# Reading a minibinder interface, one side chain at a time

A tryptophan on one strand of the target meets three binder side chains at once: a glutamate, a lysine and a leucine. The target is a 4Fe-4S dicluster domain-containing protein from Heliobacteriaceae, and its partner is an 80-residue minibinder that engages it mainly through the third helix.

Target sequence: MVLLIDKEQCNGCGGRFRCAQICPSNLLAPDENGKIELREPKECWDCAACLRVCGRDALALAISSGSAEKRSILKVRPGKKKARWSIRFPSGEEKSLEVENREVPLK

Starting binder: PESEIDEITEELTEYMRETYGDDPDLKRVLAKNKLIVRAIMKPYADAGIKLSKKEVIRDSYDIALAMLEKMQLMRFINNN

All structures and binding effects here are computed, and none has been checked by experiment. Each mutant is compared with the parent sequence, meaning the best design so far, and a change is carried forward only where stated.

## 1. A66N

What happens when the binder's small A66, in helix 3, becomes asparagine?

Result: A66N reduces predicted binding. Alanine rests against target A49. Asparagine also reaches target R52 and W85, and hydrogen-bonds to R52 and the backbone of C47 and A48. Burying a larger, polar group may cost more than these bonds repay.

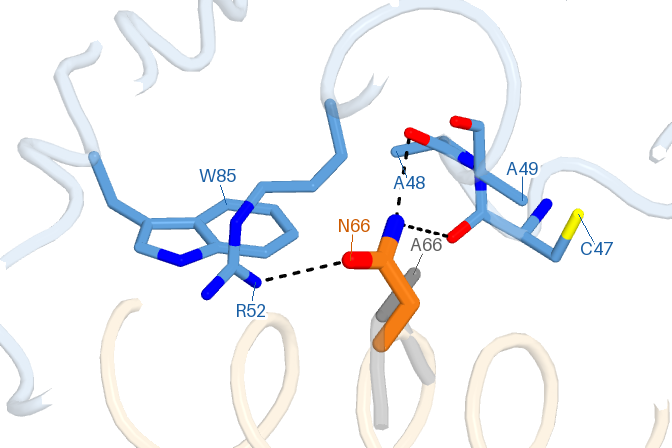
A66N, with the old side chain gray, the new one orange, and target C47, A48, A49, R52 and W85 blue. Throughout, dashed lines are the polar contacts of just the one model drawn; the text counts only contacts that most of the models share.

## 2. R58K

Does it matter which positive residue occupies binder position 58, in helix 3?

Result: R58K leaves predicted binding unchanged. Arginine only grazes target V104 and L106, so there seems little to lose. Lysine lies near the like-charged target R18 without evident penalty.

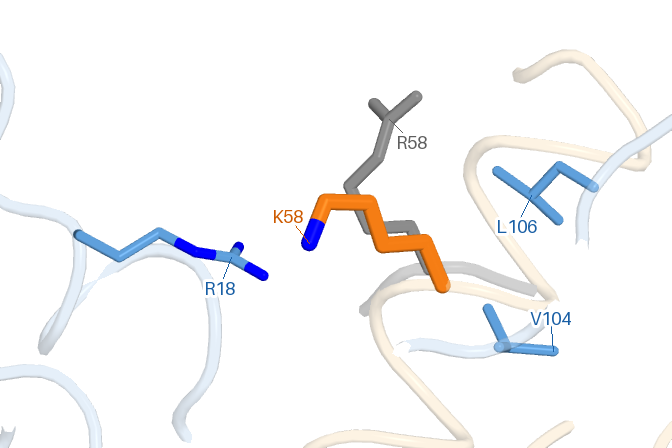
R58K with target R18, V104 and L106.

## 3. I57T

How does a smaller, polar threonine compare with the binder's I57, in helix 3?

Result: I57T comes out level in the prediction. Isoleucine's packing against target L106 gives way to a faint touch on V104, suggesting that this hydrophobic contact is dispensable.

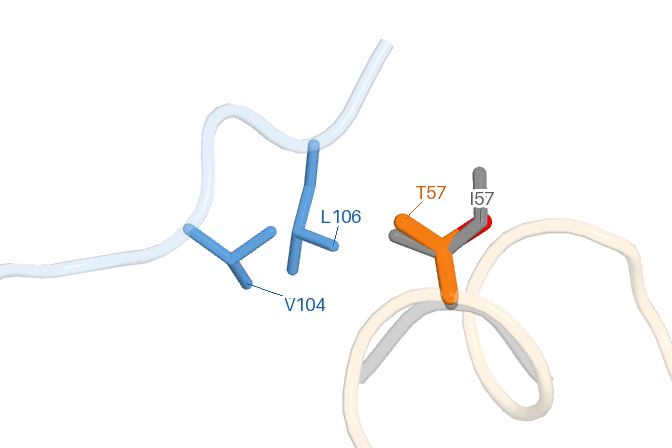
I57T with target V104 and L106.

## 4. M67V

What follows from shortening the binder's M67, in helix 3, to valine?

Result: Predicted binding holds steady with M67V. Methionine spans target W45 and C47, while valine reaches only C47. Binder L35 now meets W45, which may compensate.

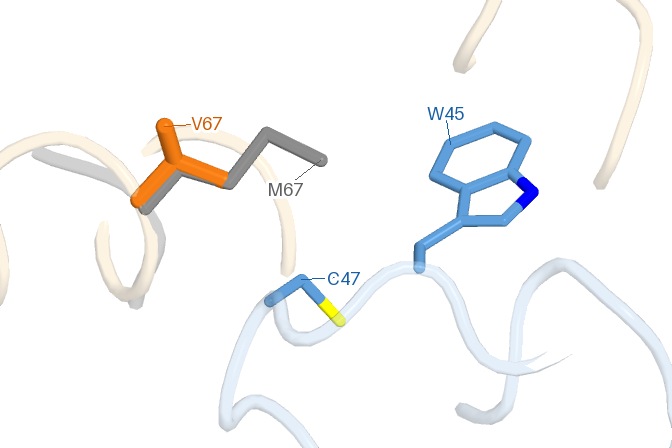
M67V with target W45 and C47.

## 5. F76Y

What does adding a hydroxyl to the binder's F76, late in helix 3, do?

Result: F76Y makes no appreciable difference to predicted binding. Either ring lies against target L97, and the hydroxyl finds no hydrogen-bond partner on the target.

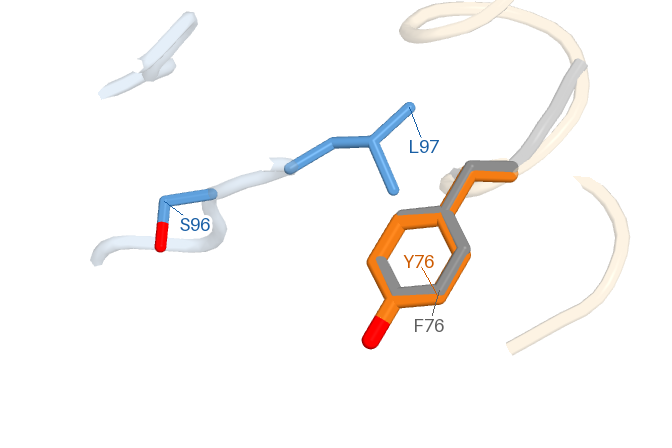
F76Y with target S96 and L97.

## 6. I77L

Does branching matter when the neighboring binder residue, I77, becomes leucine?

Result: With I77L, predicted binding is unchanged. The two side chains share their size and hydrophobic character, and both nestle against target I87 and K95.

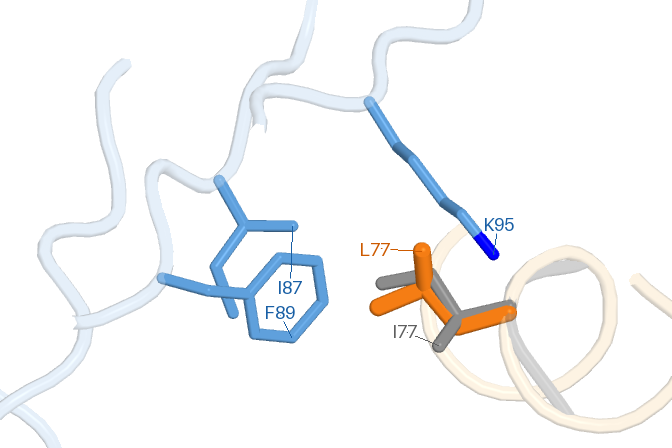
I77L with target I87, F89 and K95.

## 7. I77W

How does tryptophan fare at the same position?

Result: I77W is predicted to diminish binding. The indole keeps target I87 and K95 and adds L74, W85, S86 and S96. However, binder F76 loses target L97, and binder M67 loses target W45. The bulky ring probably gains its contacts at the expense of the helix's overall fit.

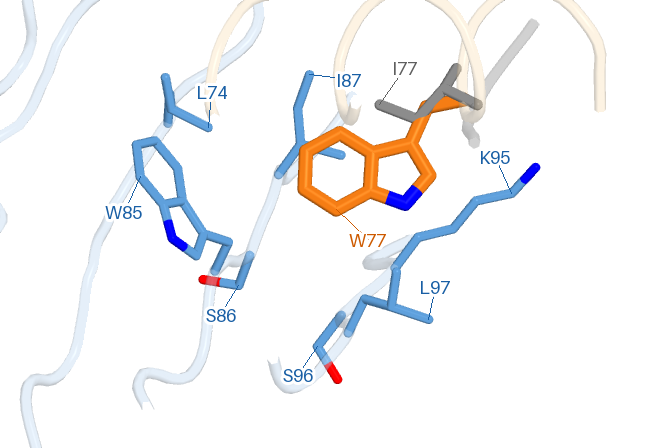
I77W with target L74, W85, S86, I87, K95, S96 and L97.

## 8. D59M

What if the binder's acidic D59, in helix 3, becomes methionine?

Result: D59M leaves predicted binding about the same. Methionine retains contact with target I22, but the salt bridges from binder positions 59 and 62 to target R18 both disappear. Either they contribute little or nonpolar packing offsets their loss.

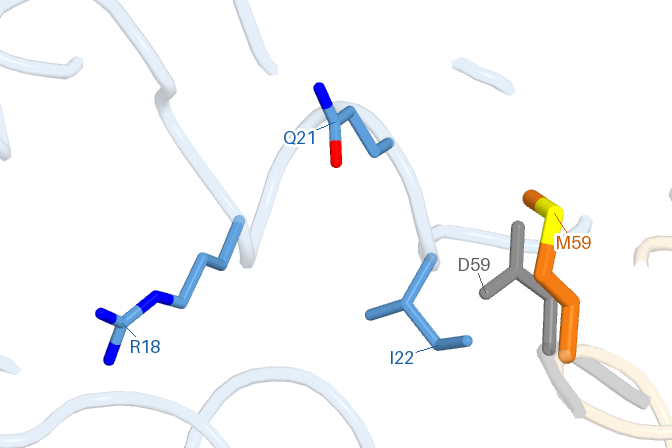
D59M with target R18, Q21 and I22.

## 9. R58H

How does histidine compare with the binder's R58?

Result: R58H ties with the parent sequence in the prediction. Where arginine skims target V104 and L106, histidine hydrogen-bonds to target R18. Binder I57 meanwhile parts from target L106. As with lysine, the position appears tolerant.

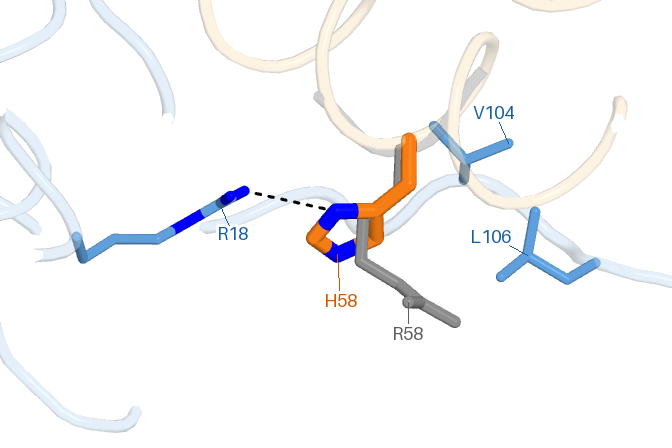
R58H with target R18, V104 and L106.

## 10. Y15S

What happens when serine replaces the binder's Y15, in helix 1?

Result: Predicted binding is unchanged by Y15S. Tyrosine covers target V104 and P105, whereas serine touches only P105. The ring apparently adds little at this loop.

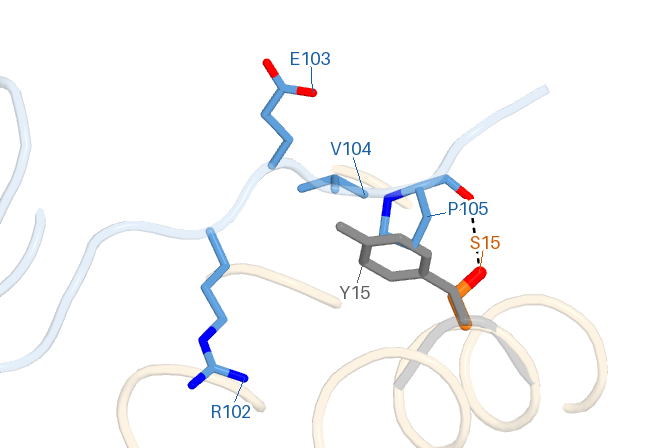
Y15S with target R102, E103, V104 and P105.

## 11. L65R

What does arginine do in place of the binder's L65, in helix 3?

Result: L65R improves predicted binding and joins the parent sequence. Leucine scarcely reaches target R52, and arginine puts a like charge near it, while binder D59 loses its packing against target I22. These contacts do not explain the gain.

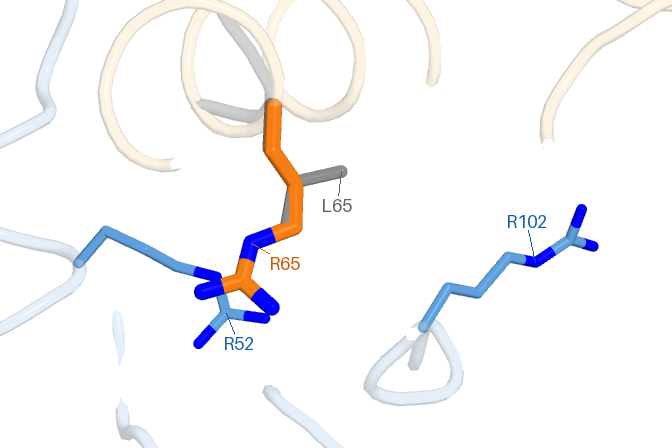
L65R with target R52 and R102.

## 12. I77Y

With R65 in place, how does the binder respond to tyrosine at position 77?

Result: Predicted binding is much weaker with I77Y. The side chain leaves isoleucine's partners, target I87 and K95, for F89. New hydrogen bonds from binder Y15 and R65 to the target backbone do not make up the difference. Together with the leucine and tryptophan mutants, this suggests a spot suited to aliphatic side chains rather than large rings.

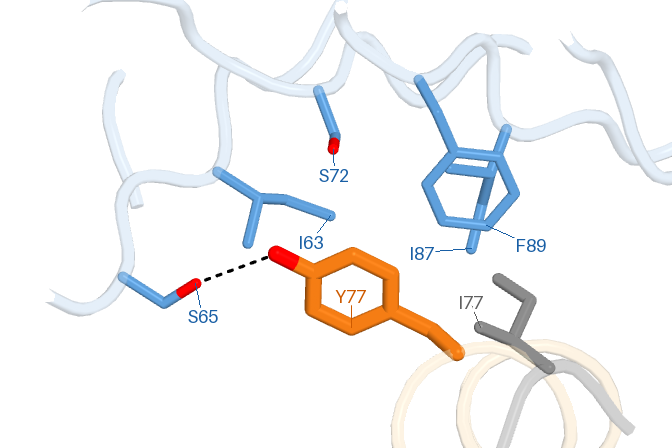
I77Y, with the old binder laid onto the new pose, beside target I63, S65, S72, I87 and F89.

## 13. Y20E

The binder's Y20, in helix 1, lies against target R102. What if it becomes glutamate?

Result: Y20E comes out behind in the prediction. Glutamate forms a salt bridge with target R102, but the ring's packing is gone. Binder T19 also stops packing against R102, and binder Y61 loses its hydrogen bond to that residue's backbone and its contact with target V104. One charge pair seems a poor trade for this network.

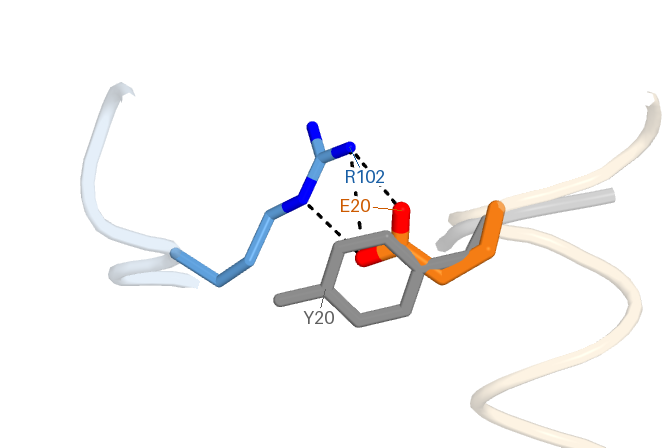
Y20E with target R102.

## 14. D62K

What follows from reversing the charge of the binder's D62, in helix 3?

Result: D62K has essentially no effect on predicted binding. Lysine still touches target I22, although binder positions 62 and 59 both lose their salt bridges to target R18. Those bridges again look expendable.

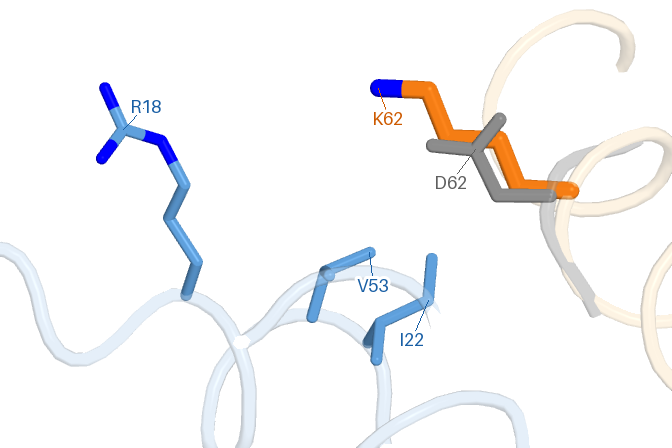
D62K with target R18, I22 and V53.

## 15. E69V

How does hydrophobic valine compare with the binder's E69, in helix 3?

Result: E69V weakens predicted binding. Both residues sit against target W85 and V99, but only glutamate forms a salt bridge with target R52 and a hydrogen bond to W85. Losing these polar links is the likely cost, and binder A66 also slips away from R52.

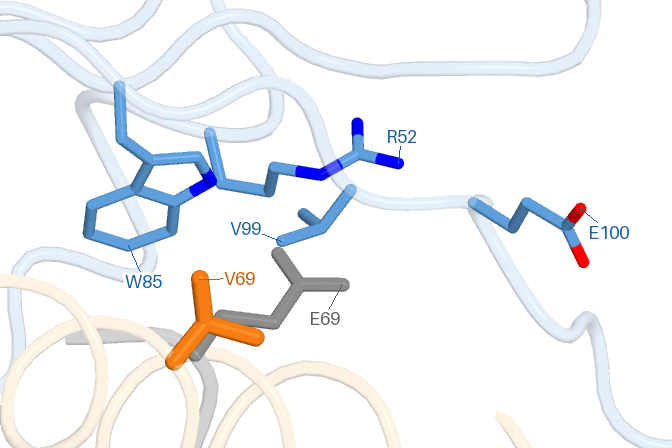
E69V with target R52, W85, V99 and E100.

## 16. I63V

What does trimming the binder's I63, in helix 3, to valine do?

Result: Predicted binding stays level with I63V. Despite having one carbon fewer, valine reaches the same target residues, I22, P24, C47 and A49, and seems to cover this nonpolar patch adequately.

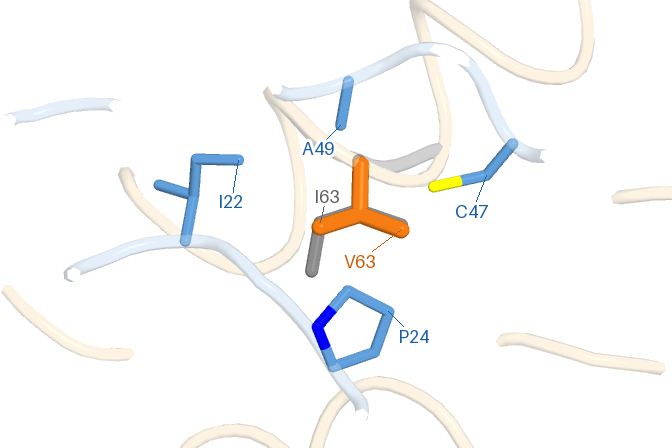
Binder I63V with target I22, P24, C47 and A49.

## 17. L73I

What if the binder's L73, in helix 3, becomes its isomer isoleucine?

Result: L73I is neutral in the prediction. Isoleucine keeps leucine's contact with target W85 and adds S86 and L97, while binder A66 loses touch with W85. The packing appears to be redistributed without net benefit.

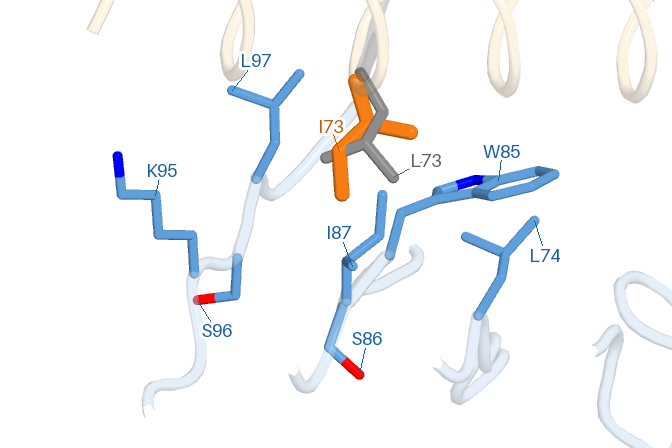
L73I with target L74, W85, S86, I87, K95, S96 and L97.

## 18. D59L

How does leucine fare in place of the binder's D59?

Result: D59L is predicted to boost binding and enters the parent sequence. It trades the salt bridge with target R18 for packing against target I22, and binder D62 loses contact with both. Elsewhere, binder D22 gains a salt bridge with target R102, binder P43 meets target N26, and binder T19 shifts its packing from target R102 to P105.

Hydrophobicity alone is an incomplete explanation, since methionine also touches I22 without a gain. Leucine's shape may fit better, but the methionine mutant also lacks R65, so the comparison is imperfect.

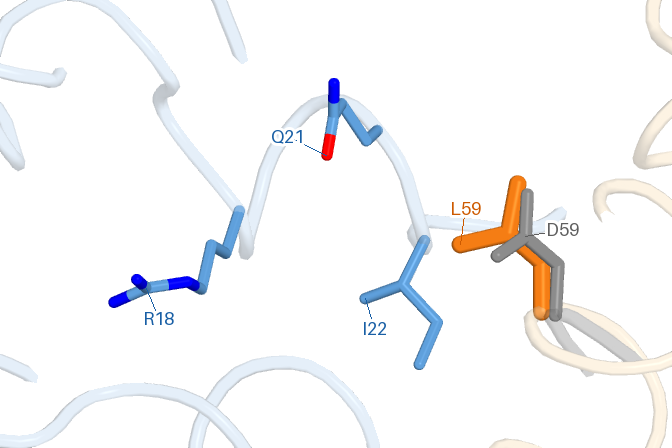
D59L with target R18, Q21 and I22.

## 19. Y20Q

What happens with uncharged glutamine in place of the binder's Y20?

Result: Y20Q leaves predicted binding unchanged. Like tyrosine, glutamine lies along target R102, and binder R65 gains a hydrogen bond to that residue's backbone. Set beside Y20E, this suggests that preserving the packing around R102 matters more than having a ring.

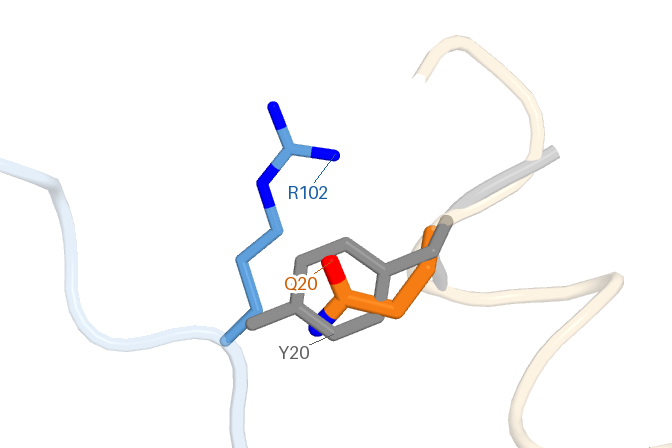
Y20Q with target R102.

## What this target wants from a binder

The best design carries L65R and D59L, and its predicted binding is far stronger than that of the starting binder. In its confidently modeled interface, binder R65 forms a salt bridge with target E103, a possible benefit that is not seen when the change first appears.

Final binder: PESEIDEITEELTEYMRETYGDDPDLKRVLAKNKLIVRAIMKPYADAGIKLSKKEVIRLSYDIARAMLEKMQLMRFINNN

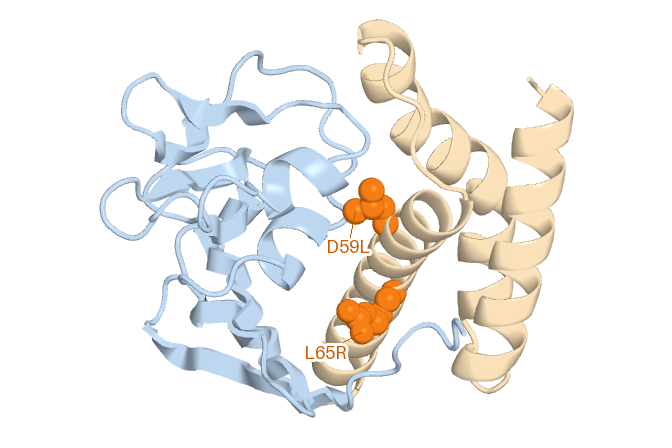
The final complex, with the target pale blue, the binder pale orange, and the changed side chains L59 and R65 as orange spheres.

The predictions favor an interface carried by binder helix 3, with leucine at 59 against target I22, arginine at 65, a small alanine at 66 against target A49, and glutamate at 69 linking target R52 and W85. Binder position 77 does best with isoleucine or leucine beside target I87, while 63, 67 and 73 accept the similar nonpolar residues tried. In helix 1, tyrosine or glutamine at 20 maintains packing against target R102. Binder Y61 and K70 make extensive contacts, but their importance is untested.

Binder positions 15, 57, 58, 62 and 76 tolerate the changes tried, and salt bridges to target R18 appear optional. The predictions argue against large aromatics at 77, asparagine at 66, glutamate at 20, and giving up the polar contacts at 69.